# Varying a minibinder against a Nocardia DUF222 protein

An aspartate sits between a valine and a leucine on the surface of the target, a DUF222 domain-containing protein from Nocardia, placing a negative charge in a hydrophobic stretch. A 66-residue minibinder was modelled across this site.

Target sequence: MIDHGHNGFEIPPGPLAGWGADTALLGQLVGAAFDECPSCPEALLALVGESAPTTAQLVERACAAVIDTLGGIPVDLADVANVDSPVPIGFRRLALTVAERGGPAELAAQSEGLSVADRHAAARTATAVFVSEIRAGNQQLRRV

Starting binder sequence: FSELEALSVFLAIDRGESLDSEEIPEDVLEHIVGMGNRYIQINGVEKIATSKEELRKHIEEVNARN

Co-folded model of the target and the binder:
Amino acid sequence: MIDHGHNGFEIPPGPLAGWGADTALLGQLVGAAFDECPSCPEALLALVGESAPTTAQLVERACAAVIDTLGGIPVDLADVANVDSPVPIGFRRLALTVAERGGPAELAAQSEGLSVADRHAAARTATAVFVSEIRAGNQQLRRV
Amino acid sequence: FSELEALSVFLAIDRGESLDSEEIPEDVLEHIVGMGNRYIQINGVEKIATSKEELRKHIEEVNARN
Repeated sequence: MIDHGHNGFEIPPGPLAGWGADTALLGQLVGAAFDECPSCPEALLALVGESAPTTAQLVERACAAVIDTLGGIPVDLADVANVDSPVPIGFRRLALTVAERGGPAELAAQSEGLSVADRHAAARTATAVFVSEIRAGNQQLRRV
Repeated sequence: FSELEALSVFLAIDRGESLDSEEIPEDVLEHIVGMGNRYIQINGVEKIATSKEELRKHIEEVNARN
């Protein structure tokens, strides 16, 4: 029974769209997380984590939103040297690649090198960043 | 505590927003402290705190500049 068959957000396709990223799935995930659905975000995160290009696109889109707001990615979000960071290493590596202006091939390769568990965690963090930017009014996306 | 709340507070601090430091849950502050203390510049930007208490002080200093 789908109690959550409502629309997600319409997310602009990022540079990973040509690498097999599933933009519609990301819209569903961000929409479910924004709506604070108690169960759909975890199921959708699992699907995103199975796809290296989809995970990379989500991180890239979240970072793009932050860049639009702050003019750059805060270093703590991309600090791969901080072994004690609560920010998942997969997110930090992908965010650093975005900060260093890595292209879609490099992003896809970095994501492919992560375990499914690391992609899942990176996607959760990216979703939180993106939802935070939407709620702050810094991203004005259409609900689909 | 949720990751969304911690990241929202983190980003708000980085934007220089005025926050009520007493309304921020302790585990949110602890999460942000763990994200890092970027660097100590000899002649430059002051880093955010190495403890929850120092983070609250930083938030109050941002408030004072606003």

All the structures and binding effects described here were computed, and none was measured in an experiment.

That aspartate is the target's Asp76. In the starting model, the binder's first helix lay against helical parts of the target, including Val66, Leu70, Pro74 and the stretch from Thr125 to Glu133. Its second helix met a target loop carrying Asn82, Pro86 and Val87, and binder Arg38, in the first strand, formed a salt bridge with Asp76. Each candidate added one mutation to the running best, initially the starting design, and was compared with it.

## The first helix and the scaffold behind it

F10M, in the binder's first helix, was predicted to destabilize the complex greatly. Phe10 had rested against target Pro74, Asp76 and Leu77, whereas the methionine candidate could not be placed reliably on the target. Methionine is also hydrophobic, but it is flexible and lacks a flat face, which suggests that the shape of the ring mattered in this patch.

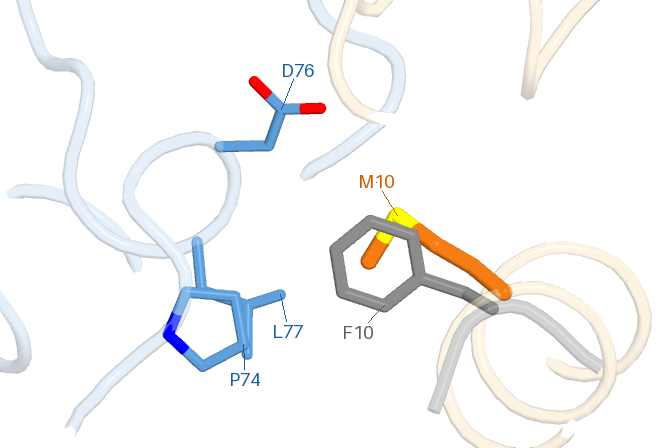
F10M beside target Pro74, Asp76 and Leu77, with the old side chain in gray, the new one in orange and target residues in blue. Only one of the repeated predictions is pictured each time, with dashes for its possible hydrogen bonds; the text counts only contacts that most of the models share.

R56K, in the third helix, came out far behind in the prediction. Binder Arg56 had made no lasting contact with the target, yet with lysine the binding arrangement became uncertain. The contacts do not explain this result. Since both residues are positively charged, one possibility is that arginine's broader hydrogen bonding supported the binder's own fold.

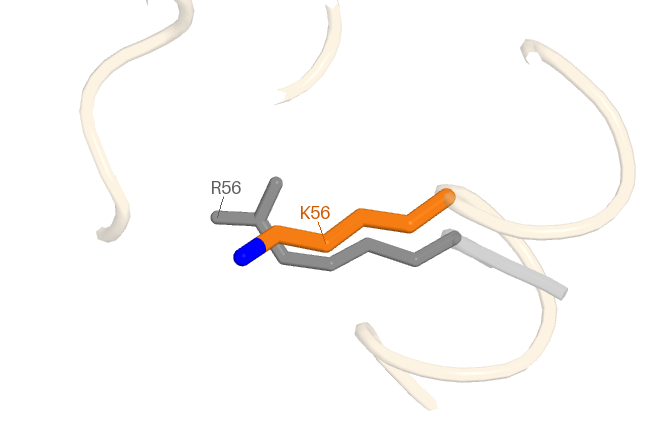
R56K, with no target residue near enough to be drawn.

Back in the first helix, R15V was predicted to diminish binding sharply. Arg15 had lain along target Thr69 and Leu70 and formed a salt bridge with Glu133, and no dependable model of the complex emerged with valine. A short, uncharged side chain probably could replace neither the reach of arginine nor its pairing with the glutamate.

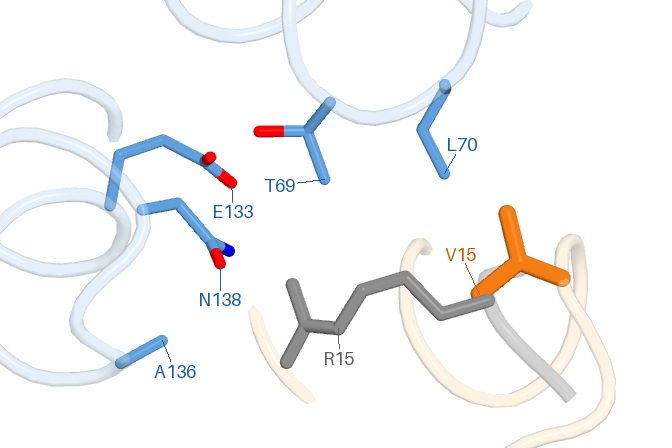
R15V laid onto the earlier design's pose, near target Thr69, Leu70 and Glu133.

The L11V candidate was expected to be a much weaker binder. Leu11, also in the first helix, had reached target Val66, and the valine version had no well-defined position on the target. Valine is shorter than leucine and branches next to the backbone, which makes it less comfortable in a helix. Either property may have made this conservative-looking mutation costly.

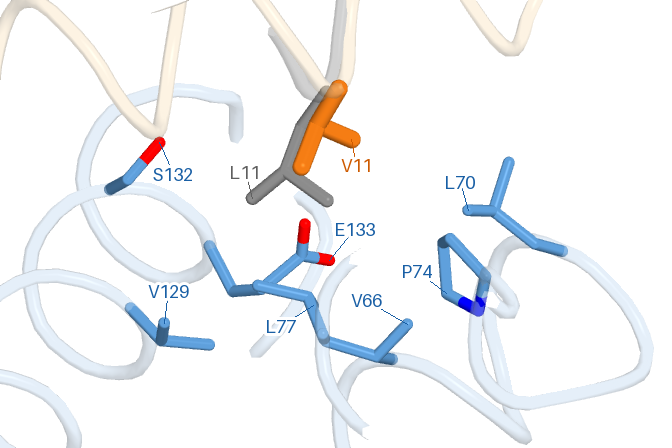
L11V laid onto the earlier design's pose, among target residues including Val66, Leu70, Leu77 and Val129.

With L7W, one helical turn away, the design was predicted to bind far worse. Leu7 had only grazed target Leu77, Thr125, Ala128, Val129 and Ser132. Such light contact can look like spare room, but the tryptophan candidate found no convincing fit, perhaps because its double ring was too bulky for the space. The starting design remained the running best.

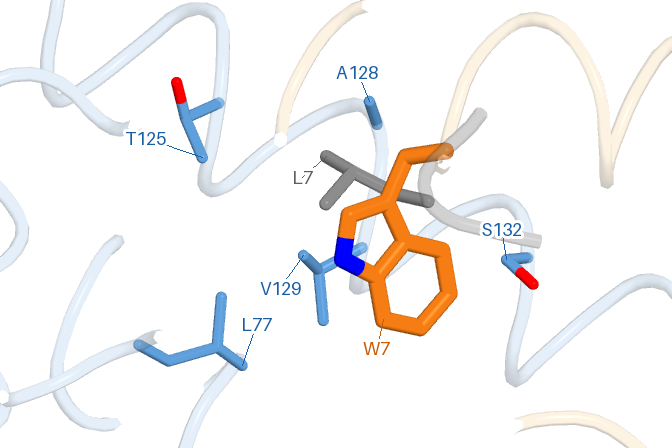
L7W among target Leu77, Thr125, Ala128, Val129 and Ser132.

## Around the target's Asp76

D14K reversed a charge in the first helix and was predicted to stabilize the complex. Like Asp14, Lys14 lay against target Leu70 and Pro74, but it also formed a salt bridge with Asp76, while binder Arg38 gave up its own bridge to that residue. Lysine plausibly suited this mixed surface because its hydrocarbon stem can cover nonpolar groups while its tip meets an acid. The mutation also removed a negative charge from the neighborhood of Asp76. D14K was carried forward into the running best.

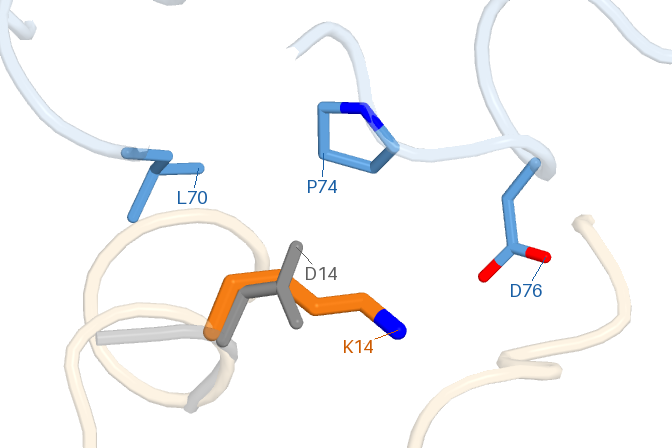
D14K beside target Leu70, Pro74 and Asp76.

R38Y, in the first strand, came out about level in the prediction. In the running best, Arg38 now made a backbone hydrogen bond to target Asp76 and a salt bridge with Asp79. Tyrosine instead leaned on Val75 and Asp79. The exchange of polar interactions for packing appeared roughly even, and Arg38 was retained.

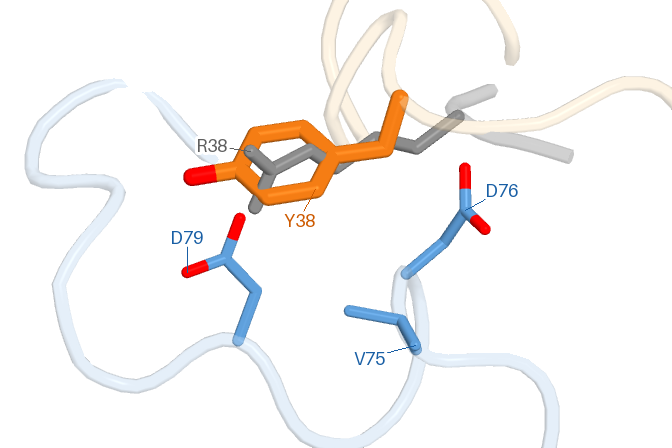
R38Y beside target Val75, Asp76 and Asp79.

N37F, in the binder loop just before that strand, was predicted to boost binding. Asn37 had made a backbone hydrogen bond to target Asp76, whereas Phe37 only brushed that residue, and binder Met35 lost its packing against Asp76 as well. These contacts do not account for the gain, although the ring may have influenced the shape of the loop. Phe37 joined Lys14 in the running best.

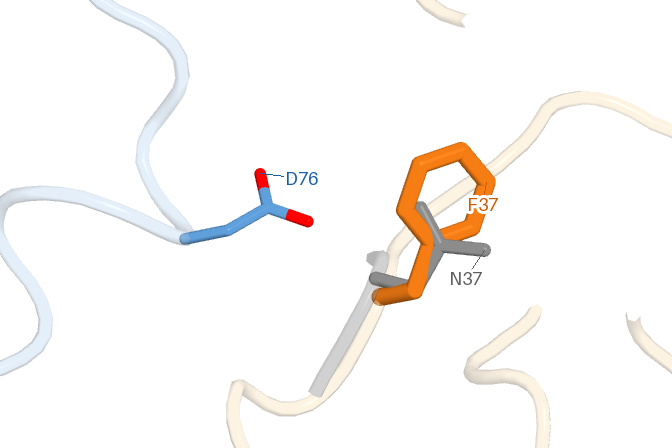
N37F near target Asp76.

The K14Y candidate was expected to be a far weaker binder. Tyr14 kept the contacts with target Leu70 and Pro74 but lost the salt bridge to Asp76. Binder Met35 regained its packing against Asp76 and Arg38 its salt bridge there, apparently without making up the loss. Aspartate, lysine and tyrosine all reached the same nonpolar residues from position 14, so the positive charge was the likeliest source of lysine's advantage. Lys14 stayed.

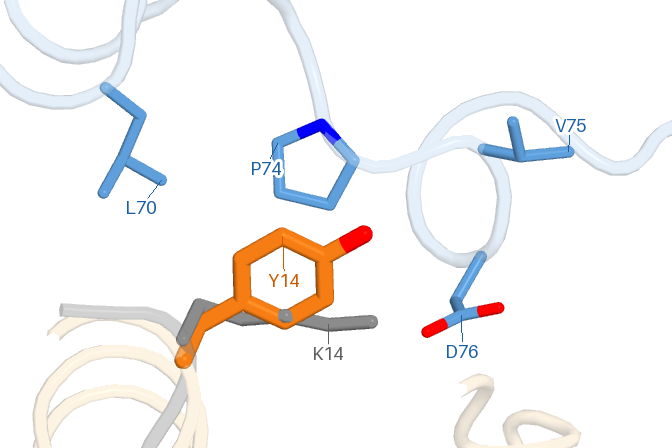
K14Y beside target Leu70, Pro74, Val75 and Asp76.

## The hydrophobic patches at Pro86 and Val129

H31Y, in the second helix, came out ahead in the prediction. His31 had touched target Pro86, while Tyr31 covered both Pro86 and Val87, and binder Met35 again settled against Asp76. Aromatic rings often sit well against proline, and the larger ring probably spanned this nonpolar part of the loop more fully. The running best now carried D14K, H31Y and N37F.

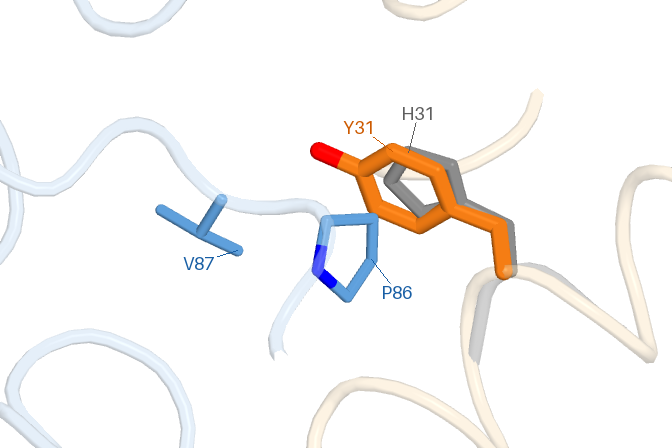
H31Y beside target Pro86 and Val87.

L7V, in the first helix, left predicted binding about the same. Where Leu7 had made glancing contacts with its surroundings, Val7 sat against target Ala128 and Val129. The same substitution had been very costly at binder position 11, which shows how much the effect of a swap depends on its location. Leu7 was kept.

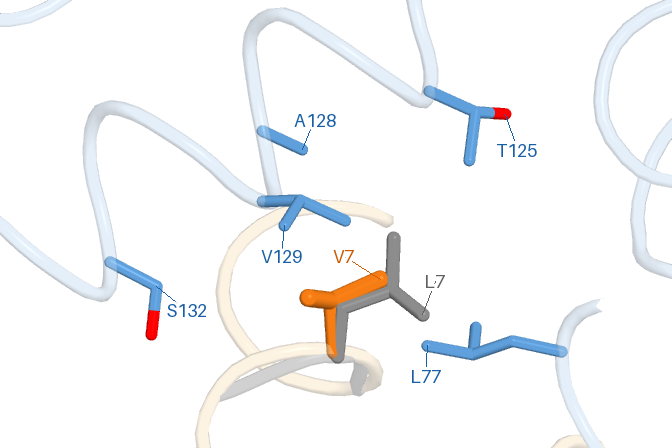
L7V among target Leu77, Thr125, Ala128, Val129 and Ser132.

The L7M candidate was predicted to bind about as well as the running best. Met7 made closer contact with target Leu77, Ala128 and Val129 than leucine had, but this brought no clear benefit and the mutation was not adopted. Taken with the valine and tryptophan results, this suggested that position 7 accepted various hydrophobic side chains of moderate size, but not a very large one.

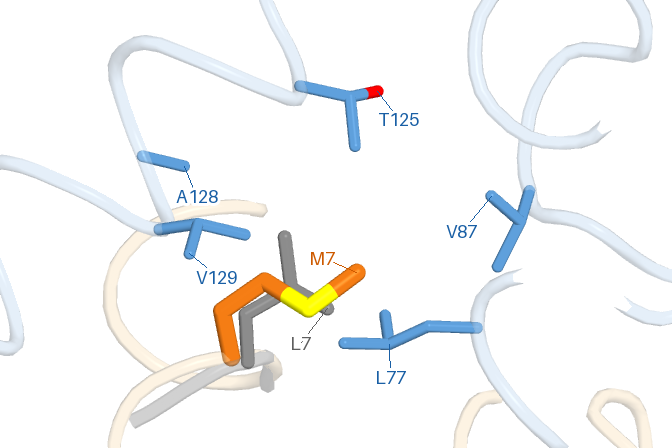
L7M among target Leu77, Val87, Thr125, Ala128 and Val129.

## The second helix and its adjoining loop and strands

F37H, in the binder loop, was predicted to diminish binding. Histidine, like phenylalanine, only skimmed target Asp76, so the contacts offer no explanation. The result suggested that a ring alone was not enough at this position, and that the greater size or hydrophobicity of phenylalanine might have mattered.

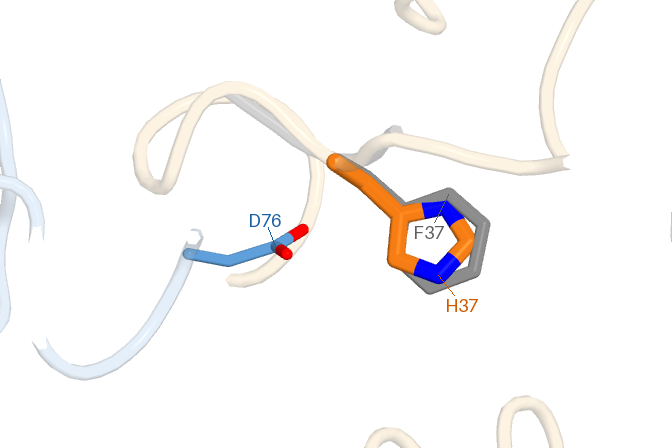
F37H near target Asp76.

G34M, in the second helix, was predicted neither to stabilize nor to destabilize the complex appreciably. Met34 preserved the backbone hydrogen bond that Gly34 had made to target Asn82 and added contact with Pro86. There was evidently room for a side chain, though the cost of ordering a flexible methionine may have offset the extra packing. Gly34 remained.

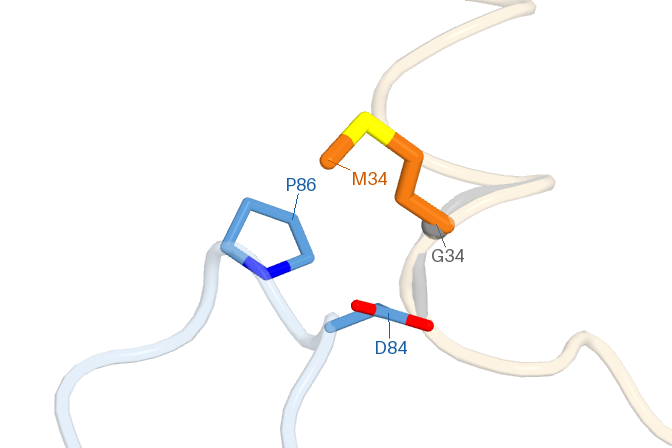
G34M near target Asp84 and Pro86.

F37K came out far behind the running best in the prediction. In place of phenylalanine's light touch on target Asp76, Lys37 lay at the fringe of Asn82 and Asp84. Its binder neighbor Arg38 lost both its contact with target Val75 and its backbone hydrogen bond to Asp76. Lysine may therefore have unsettled the way the loop and strand met the target. Despite the nearby acids, it formed no salt bridge here as it had at position 14, and Phe37 was retained.

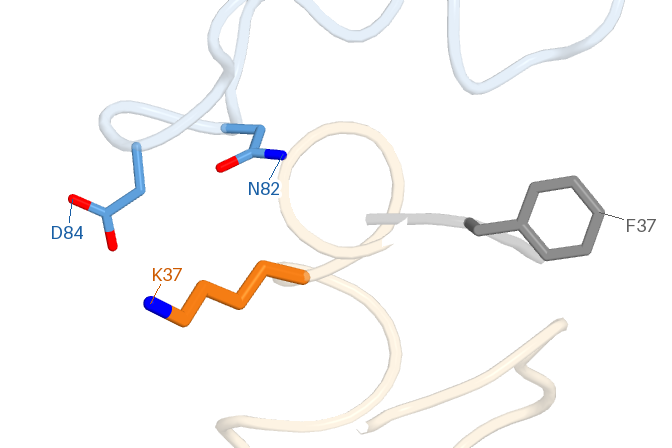
F37K near target Asn82 and Asp84, with the old binder laid onto the new pose.

V45E, in the second strand, made no real difference to predicted binding. Neither Val45 nor Glu45 was in sustained contact with the target, which probably explains why the new charge was tolerated. The mutation was not carried forward.

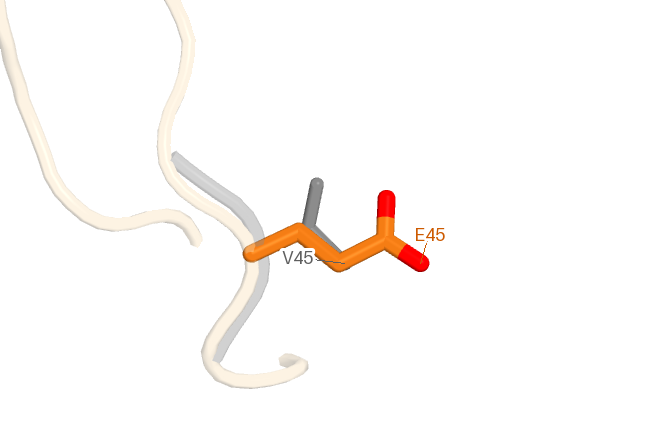
V45E, with no target residue close enough to appear.

The Y31F candidate was expected to be a binder of similar strength. Phe31 covered target Pro86 and Val87 just as Tyr31 had. Since the two residues differ only by a hydroxyl group, the earlier gain over histidine most likely came from the six-membered ring. The running best kept Tyr31.

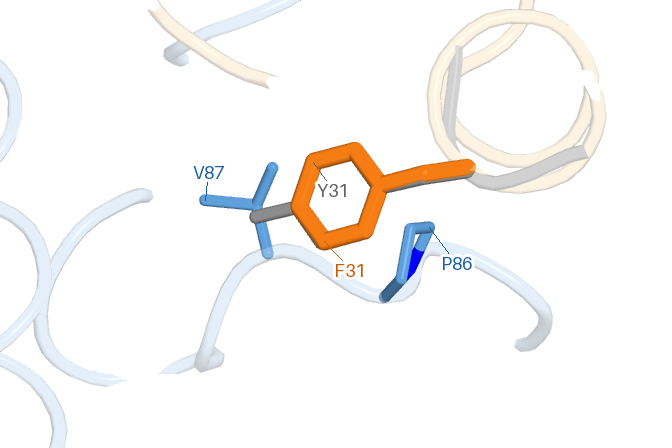
Y31F beside target Pro86 and Val87.

## The whole interface

The best design overall combined D14K, H31Y and N37F. It was predicted to bind far better than the starting design, and its interface was modelled with confidence.

Final binder sequence: FSELEALSVFLAIKRGESLDSEEIPEDVLEYIVGMGFRYIQINGVEKIATSKEELRKHIEEVNARN

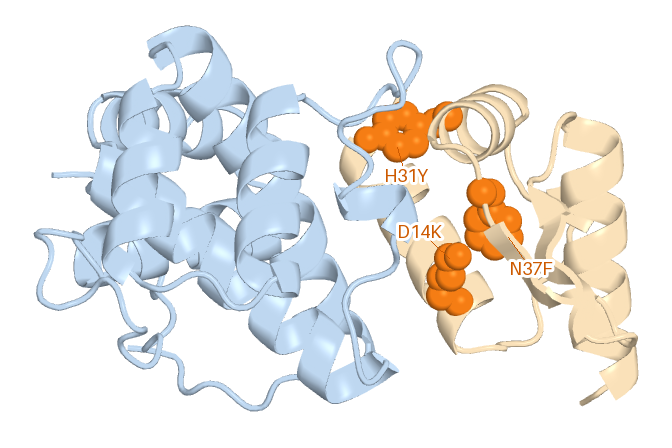
The final complex, with the target in pale blue, the binder in pale orange and the side chains changed by D14K, H31Y and N37F as orange spheres.

The predictions favored a first helix with hydrophobic anchors followed by long, positively charged side chains. Binder Phe10 supplied a ring against target Pro74, Asp76 and Leu77, and Leu11 reached target Val66. Binder Lys14 and Arg15 paired with target Asp76 and Glu133, respectively, while also covering Leu70. Position 7 accepted leucine, valine or methionine. Binder Glu3, Leu4 and Ser8 met the target helix bearing Thr125 and Ser132, and Met35 spanned target Leu77 and the Pro86 loop, but their preferences went untested.

Beyond the first helix, the predictions favored tyrosine or phenylalanine at binder position 31, over target Pro86 and Val87, and phenylalanine at position 37, for reasons the contacts left open. Positions 34, 38 and 45 each tolerated the one alternative tried.

The predictions argued against losing the ring at binder position 10, shortening 11 or 15 to valine, placing tryptophan at 7, using aspartate or tyrosine at 14, or putting a polar or charged residue at 37. They also favored keeping Arg56, even though it lay away from the target.